# Mutating a nanobody against a bacterial ASCH domain-containing protein

Target, an ASCH domain-containing protein: MTHTPPDPAGHKRHRPYRFGWYGDAGMGETLIQLILDGRKTASACPASEPEDIRAGETLVLIDKAGRERGRILVTRIETRRFDGFEAGLEGELGLPLERFREMFAAAEGRAPRPDEPMRVTHFELLP

Starting nanobody (VHH), numbered sequentially along the chain: EVQLVESGGGVVQPGGSLRLSCVASRIDIRNHIMAWYRQTPGNQRDWLATINDVGITGYADSVKGRFTVSRDNAKNTVYLQMNSLRPEDTALYYCRDVNDDYWGQGTLVTVSS

A model of the two together, with the target as the first chain:
Amino acid sequence: MTHTPPDPAGHKRHRPYRFGWYGDAGMGETLIQLILDGRKTASACPASEPEDIRAGETLVLIDKAGRERGRILVTRIETRRFDGFEAGLEGELGLPLERFREMFAAAEGRAPRPDEPMRVTHFELLP
Amino acid sequence: EVQLVESGGGVVQPGGSLRLSCVASRIDIRNHIMAWYRQTPGNQRDWLATINDVGITGYADSVKGRFTVSRDNAKNTVYLQMNSLRPEDTALYYCRDVNDDYWGQGTLVTVSS
């Protein structure tokens, strides 16, 4: 683990966490706004995608243009089957499950499998 | 009033082809994610295909390789080319605006010998 001394310019080792990509039709901005409004406290992706985010890590939210939009603290990371996404996770995702399915299909080009392992990253917005 | 109007459905033999169109009115779809669904009686609507605002597409396994979604933004229109049709493709086909949560009225496709 790398020790980071104080940075007078505010530059940090906090990694960017992007919402917004080519062809997203504004979906990334909608997700960012849900986070900033306190309506979204989790994100999910296929567990097969490489990721090294850890609980306790602070991430810098950035939009498609690379603009800083806020900061989040990762509170918990779990793996859950897609068919285990219950109404409770909809609240944390900030979306009804059917909307999550549509956005997943748009991003991944396929439907999620019912037994597909999904990495769920839980977070809270920092002041 | 915003409307999505599907057309091009009909009766076709197995192995045949159909091209569906979805014309949007009173909404500009060029920056929207658009999708096709189908529904058989007594079942939920099944996702078939999605096309994003820059033309990147995705497909359900049941139709991959046989169906092609496309768009013509100048005509405010989305298409579904359906090839190698099978009797199980018989359904009501719907166009959907994913961004604004609109559905079309549906167009019926019947595949029978």
């Amino acid at each position: 683990m790398t020790h980071t001394p104080p940075d007078p310019a505010g530059h940090k080792r906090h990694r960017p966490y992007r919402f917004g990509w080519y062809g997203d039709a504004g979906m990334g901005e909608t997700l960012i706004q849900l986070i900033l409004d306190g309506r979204k406290t989790a994100s999910a992706c296929p567990a097969s995608e490489p990721e090294d985010i850890r609980a306790g890590e602070t991430l810098v939210l950035i939009d498609k243009a690379g603009r800083e939009r806020g900061r989040i603290l990762v509170t918990r990371i779990e793996t859950r089957r897609f068919d285990g996404f219950e109404a409770g996770l909809e609240g944390e995702l900030g979306l009804p499950l059917e909307r999550f399915r549509e956005m997943f299909a748009a991003a991944e080009g396929r439907a999620p499998r019912p037994d597909e392992p999904m990495r769920v990253t839980h977070f809270e917005l920092l002041p | 009033e915003v409307q999505l109007v599907e057309s091009g459905g009909g009766v076709v033999q197995p192995g045949g082809s159909l091209r569906l169109s979805c014309v949007a009115s009173r909404i500009d779809i060029r920056n929207h994610i658009m999708a096709w669904y189908r529904q058989t009686p007594g079942n939920q609507r099944d996702w078939l295909a999605t096309i994003n605002d820059v033309g990147i597409t995705g497909y359900a396994d049941s139709v991959k390789g046989r169906f092609t979604v496309s768009r013509d933004n100048a005509k405010n229109t989305v298409y579904l080319q359906m090839n190698s049709l099978r009797p199980e493709d018989t359904a009501l086909y719907y166009c959907r605006d994913v961004n604004d949560d609109y559905w079309g009225q549906g167009t019926l496709v019947t595949v029978s010998s």

All structures and shifts in binding here are computed, not measured.

## 1. p.Asn31Glu and p.Asp53Gly

The starting nanobody is the first template. Its Asn31, in CDR1, grazes target Ala25, and its Asp53, in CDR2, rests against target Gly23 and Ala25. The predicted affinity of this candidate, set against the template, comes out far behind. No reliable pose emerges. Glycine may remove useful packing and loosen CDR2, though its effect cannot be separated from the glutamate's. Neither mutation is kept.

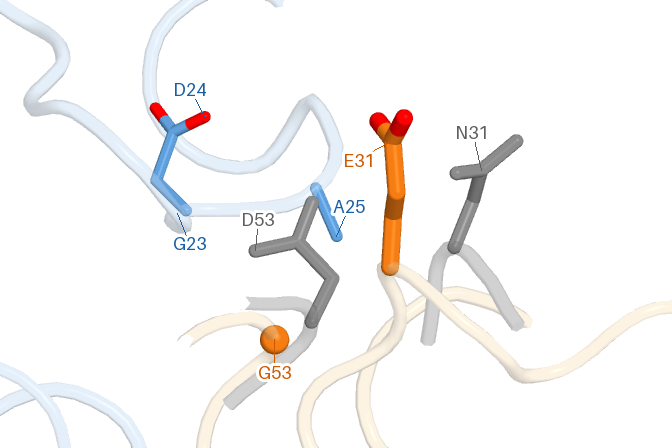
p.Asp53Gly and p.Asn31Glu near target Gly23, Asp24 and Ala25, with old side chains gray, new ones orange and target residues blue. The close-ups each come from a single predicted structure, whose polar contacts are dashed; the text follows the consensus of the predictions, so the two can differ.

## 2. p.Ile56Phe and p.Thr57Gln

In CDR2, Ile56 lies against target Tyr22, while Thr57 just reaches target Gly109. These mutations likely make the nanobody a tighter binder than the template. Phe56 has no consistent partner in this model, and Gln57 still only brushes target Gly109, so the contacts do not explain the gain. Both mutations pass into the new template.

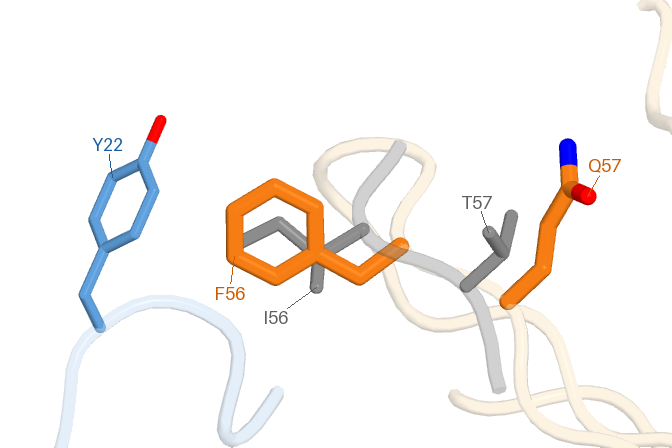
p.Ile56Phe and p.Thr57Gln with target Tyr22.

## 3. p.Asn52Thr and p.Asp53Thr

CDR2's Asn52 sits against target Gly23 and hydrogen-bonds to its backbone, while neighboring Asp53 contacts target Gly23 and Ala25. Predicted affinity class for this pair: compromised. The nanobody docks differently, with both threonines hydrogen-bonding to target Glu102 and Thr52 also touching target Ala106. Threonine is shorter than asparagine and branches near the backbone, so it may be unable to reproduce the bond to target Gly23. The template stands.

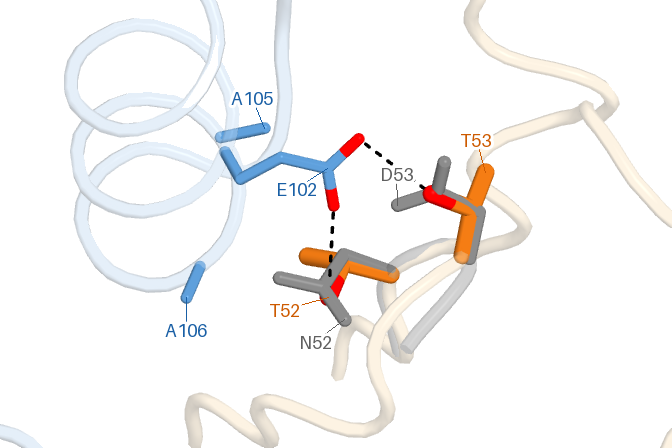
p.Asn52Thr and p.Asp53Thr near target Glu102, Ala105 and Ala106, with the old binder laid onto the new pose.

## 4. p.Arg96Lys and p.Asp101Ser

In CDR3, Arg96 forms a salt bridge with target Glu102 but lies close to the like charge of target Arg99, which the binder's Asp101 only skims. The binder with these mutations is predicted to outbind the template.

Lys96 keeps the bridge to target Glu102 and adds one to target Glu98, while Ser101 hydrogen-bonds to target Arg99. Lysine's compact charged tip may fit between the glutamates with less repulsion from the arginine, and serine's hydroxyl appears better placed than the carboxylate it replaces. Either change could drive the gain, and both join the template.

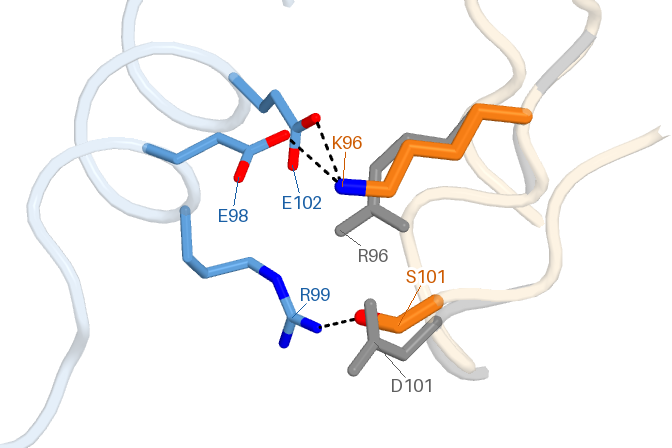
p.Arg96Lys and p.Asp101Ser with target Glu98, Arg99 and Glu102.

## 5. p.Gly58Thr and p.Lys96Ile

Gly58 in CDR2 lightly touches target Ala105, Gly109 and Arg110, and Lys96 in CDR3 pairs with target Glu98 and Glu102. With these mutations, binding drops sharply, per model. The candidate has no dependable pose and is discarded. Isoleucine cannot form salt bridges, and threonine may crowd a spot where glycine allows a close approach.

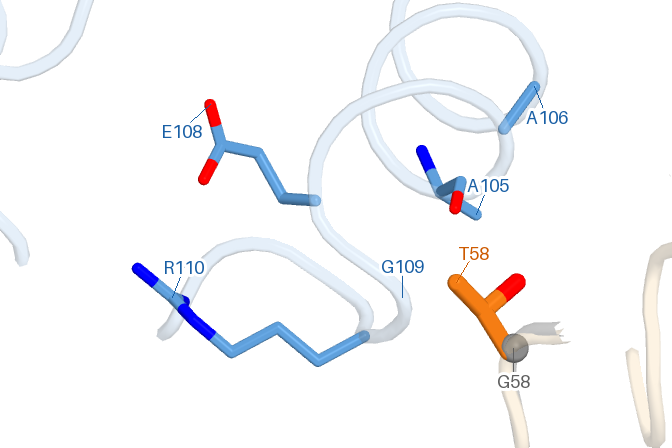
p.Gly58Thr laid onto the template's pose, near target Ala105, Gly109 and Arg110.

## 6. p.Asn31Pro and p.Asp53Thr

The binder's Asn31 is at the edge of contact with target Ala25. In the current template, Asp53 hydrogen-bonds to that alanine's backbone, besides resting against it and target Gly23. The candidate's computed affinity falls far behind the template's, and its placement is uncertain. Proline may distort CDR1, or threonine may disrupt the backbone bond. The template is unchanged.

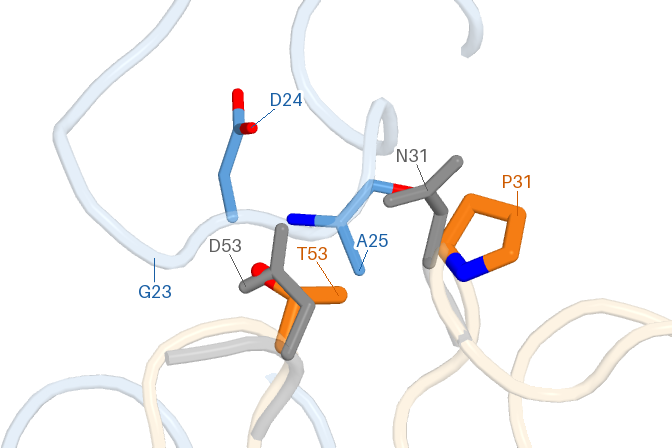
p.Asp53Thr and p.Asn31Pro laid onto the template's pose, near target Gly23, Asp24 and Ala25.

## 7. p.Asn52Glu and p.Val98Ala

The template's Asn52 now links a target loop and helix through hydrogen bonds to the backbones of Gly23 and Ala106. In CDR3, Val98 leans on target Glu102 while its backbone bonds to target Arg99. The mutations likely make a much looser binder, and no trustworthy complex is found. Glutamate is longer than asparagine and lacks its hydrogen-bond donor, while alanine offers less packing surface than valine. Both could contribute, and neither is retained.

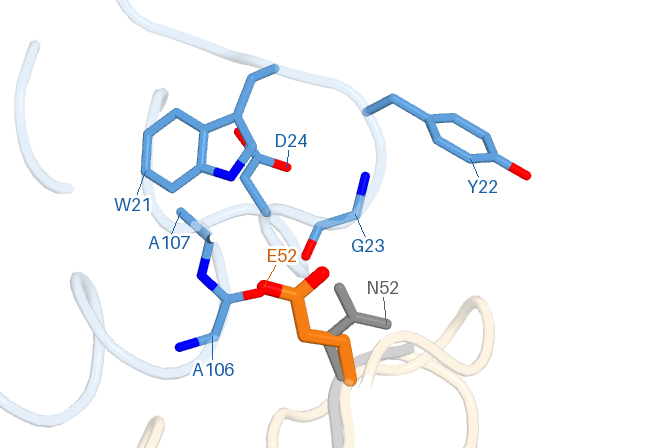
p.Asn52Glu laid onto the template's pose, near target Tyr22, Gly23 and Ala106.

## 8. p.Thr50Lys and p.Tyr59Leu

In CDR2, Thr50 sits against target Ala106, and Tyr59 shares a main-chain hydrogen bond with target Gly109. Modelled affinity class: severely compromised. The pose is unresolved, and the template stays. Leucine could in principle keep a main-chain bond, so the suspicion is that a long, charged lysine fits poorly against the alanine. Losing the tyrosine ring may matter too.

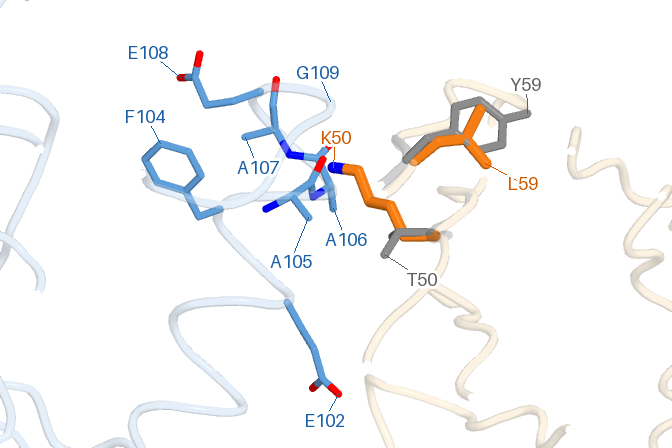
p.Thr50Lys and p.Tyr59Leu laid onto the template's pose, near target Glu102, Ala106 and Gly109.

## 9. p.Phe56Leu and p.Val98Pro

In the current template, Phe56 lies across target Ala106, Glu108 and Gly109, at the end of a helix. The binder's Val98 touches target Glu102 and bonds through its backbone to target Arg99. This candidate is predicted to underperform the template by a wide margin, with no credible pose. Proline lacks an amide hydrogen and restricts the backbone, which could break that bond, and leucine may cover the helix end less well than a flat ring. Both are dropped.

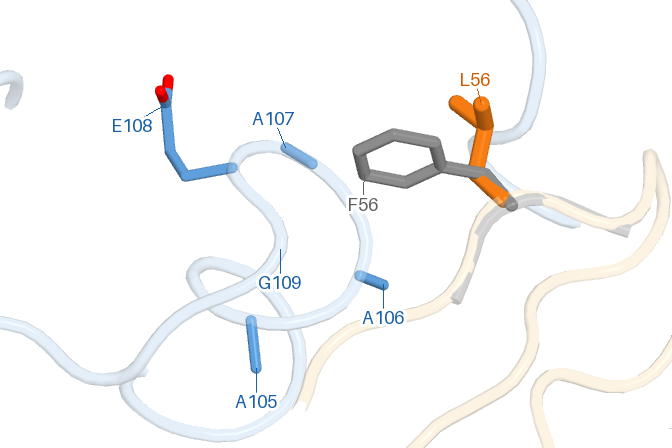
p.Phe56Leu laid onto the template's pose, near target Ala106, Glu108 and Gly109.

## 10. p.Asn52His and p.Phe56Asn

Both sites are in CDR2, where Asn52 bonds to the target backbone at Gly23 and Ala106 and Phe56 covers the helix end. On making these changes, modelled binding falls steeply. No clear docking remains to inspect. Histidine can form hydrogen bonds but may be too bulky here, and a small polar asparagine probably cannot replace the phenyl ring's packing. The template holds.

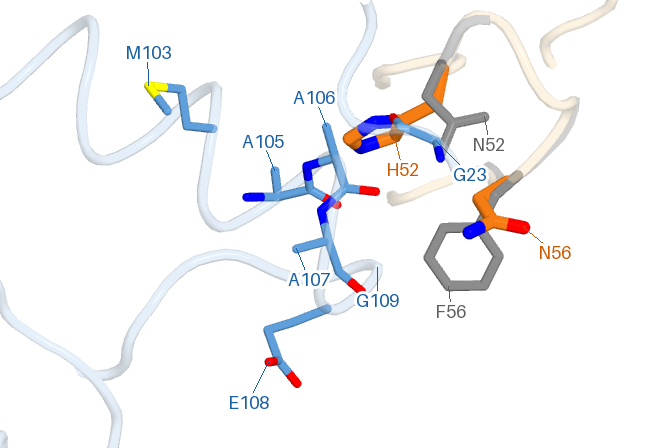
p.Asn52His and p.Phe56Asn laid onto the template's pose, near target Gly23, Ala106 and Glu108.

## 11. p.Gln57Trp and p.Lys96Arg

The binder's Gln57 brushes target Gly109, and its Lys96 bridges target Glu98 and Glu102. Set against the template, predicted affinity comes out far behind, without a reliable pose. Restoring arginine may forfeit the bridge to target Glu98. However, earlier templates dock with Arg96, so the bulky tryptophan, or the combination, plausibly contributes to a loss this large. Neither carries forward.

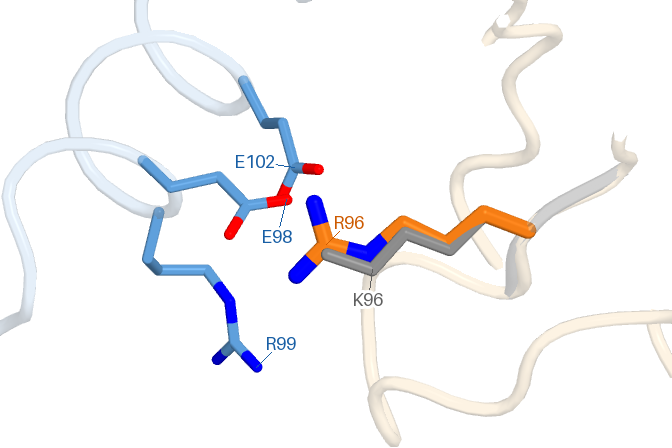
p.Lys96Arg laid onto the template's pose, near target Glu98, Arg99 and Glu102.

## 12. p.Phe56Lys and p.Asn99Thr

CDR2's Phe56 contacts target Ala106, Glu108 and Gly109, while CDR3's Asn99 hydrogen-bonds to the backbone of target Ala25. The pair is expected to make the nanobody a far looser binder than the template.

Lys56 bonds to the backbone of target Ala107, and the binder's Ile33 gains contact with target Met27. Thr99, however, only grazes target Ala25 and Arg99. Hydrogen bonds also disappear from binder Asp53 to target Ala25 and from binder Ser101 to target Arg99. The new contacts apparently cannot repay losses that spread beyond the mutated sites, and the template is retained.

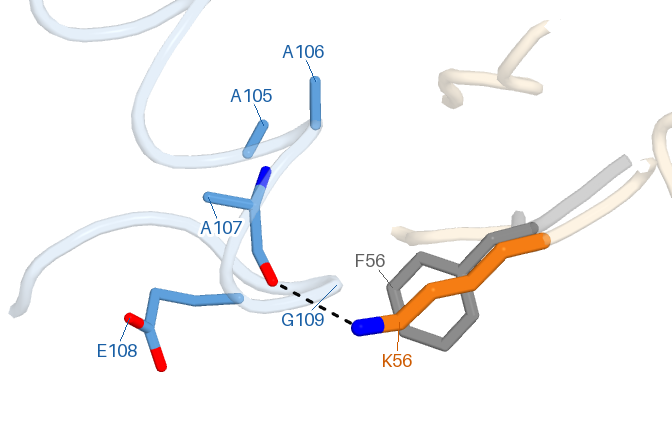
p.Phe56Lys with the target stretch from Ala105 to Gly109.

## 13. p.Asn52Lys and p.Gly58Arg

Within CDR2, Asn52 holds the backbones of target Gly23 and Ala106, and Gly58 skims target Ala105, Gly109 and Arg110. The predicted affinity class is heavily compromised, and the model settles on no pose. Both replacements are long and positive, so crowding is plausible, perhaps with repulsion between the new arginine and target Arg110. The candidate is set aside.

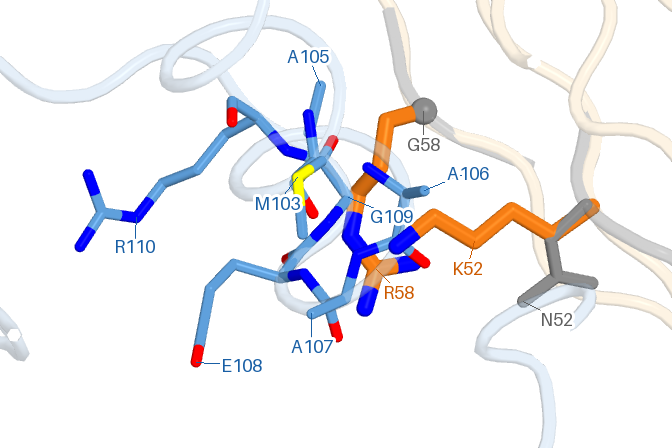
p.Asn52Lys and p.Gly58Arg laid onto the template's pose, near target Ala106, Gly109 and Arg110.

## 14. p.Asn52Gly and p.Phe56Leu

These CDR2 mutations remove the amide that bonds to target Gly23 and Ala106, and the ring that covers the helix end. The resulting binder greatly underperforms the template in the prediction. It adopts another pose, where Gly52 scarcely reaches target Glu102. Leu56 nestles among target Trp21, Met27, Glu102 and Met103, with its backbone bonded to the glutamate. Losing Asn52 may release the original orientation, as in candidate 3, and the new hydrophobic contacts seem not to compensate. The template stays.

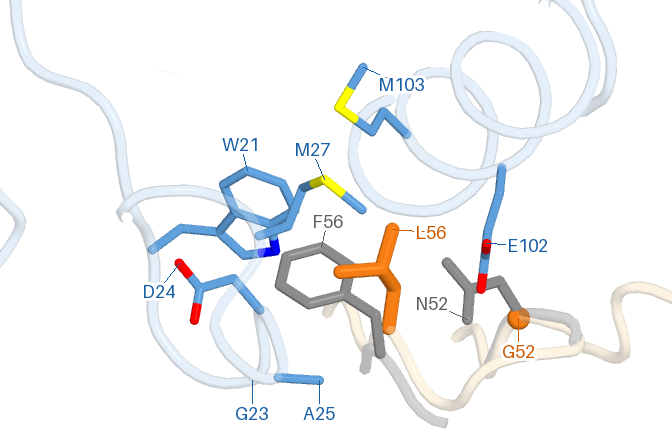
p.Phe56Leu and p.Asn52Gly near target Trp21, Met27, Glu102 and Met103, with the old binder laid onto the new pose.

## 15. p.Asn52Tyr and p.Val98Tyr

The binder's Asn52 sits between target Gly23 and Ala106, and its Val98 meets target Arg99 and Glu102. With tyrosine at both sites, binding drops far below the template's, per model. No convincing pose results, possibly because the large rings do not fit where compact side chains lie close to the target. Neither mutation is adopted.

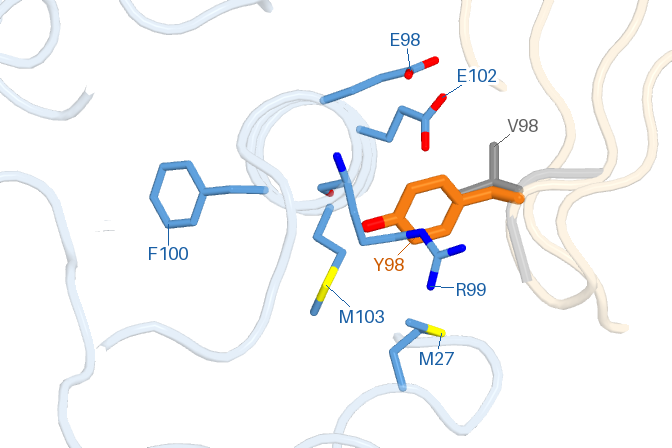
p.Val98Tyr laid onto the template's pose, near target Met27, Arg99 and Glu102.

## 16. p.Gln57Asn and p.Asn99Arg

Gln57 in CDR2 makes only glancing contact with target Gly109, whereas Asn99 in CDR3 bonds to the backbone of target Ala25. This candidate's predicted affinity comes out far behind the template's, and its docking is undetermined. Arginine may overshoot the backbone partner and bring positive charge near target Arg99, although shortening the binder's Gln57 could also count. Both mutations are left out.

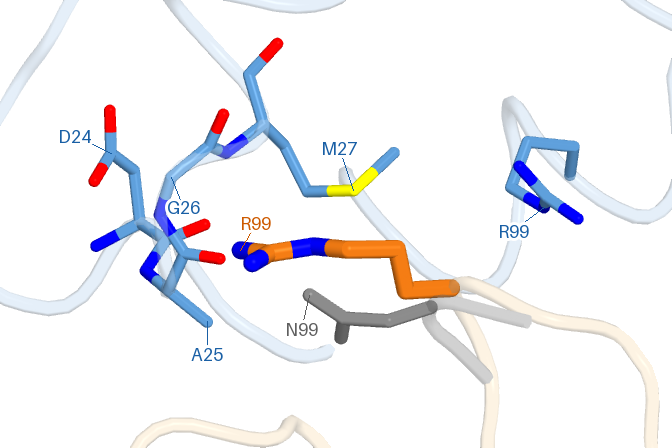
p.Asn99Arg laid onto the template's pose, near target Ala25, Met27 and Arg99.

## The resulting design

The best design overall is candidate 4, carrying p.Ile56Phe, p.Thr57Gln, p.Arg96Lys and p.Asp101Ser. It is predicted to bind far better than the starting nanobody, with moderate confidence in the modelled interface.

Final sequence: EVQLVESGGGVVQPGGSLRLSCVASRIDIRNHIMAWYRQTPGNQRDWLATINDVGFQGYADSVKGRFTVSRDNAKNTVYLQMNSLRPEDTALYYCKDVNDSYWGQGTLVTVSS

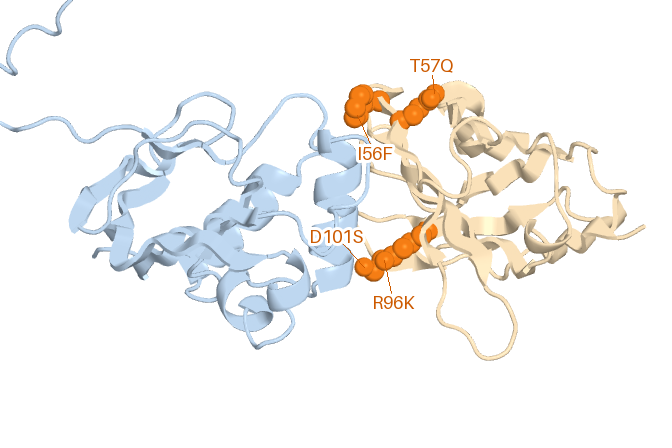
The whole final complex, with the target pale blue, the binder pale orange and side chains that differ from the start as orange spheres.

## What this target wants from a binder

Mutations come in pairs throughout, so preferences at single positions are inferences. At the charged part of the target helix, the predictions favor a CDR3 with Lys96 facing target Glu98 and Glu102, a compact Val98 against target Glu102, and a small polar Ser101 bonding to target Arg99.

Where the target exposes backbone at Gly23, Ala25 and Ala106, they favor short polar side chains: the binder's Asn52, Asp53 and Asn99. Every candidate replacing Asn52 fares worse, whether the substitute is smaller, larger or charged. At the helix end, they favor aromatic Phe56 in the binder, with a small Thr50 and Gly58 nearby. The binder's Tyr59 adds a main-chain bond, and its Ile33, Tyr37, Trp47 and Val54 also make contacts, though alternatives to those four are untested.

The predictions disfavor added bulk or charge at binder positions 50, 52, 58 and 99, proline at 31 or 98, and giving up the bonds to the target's backbone in exchange for contacts elsewhere.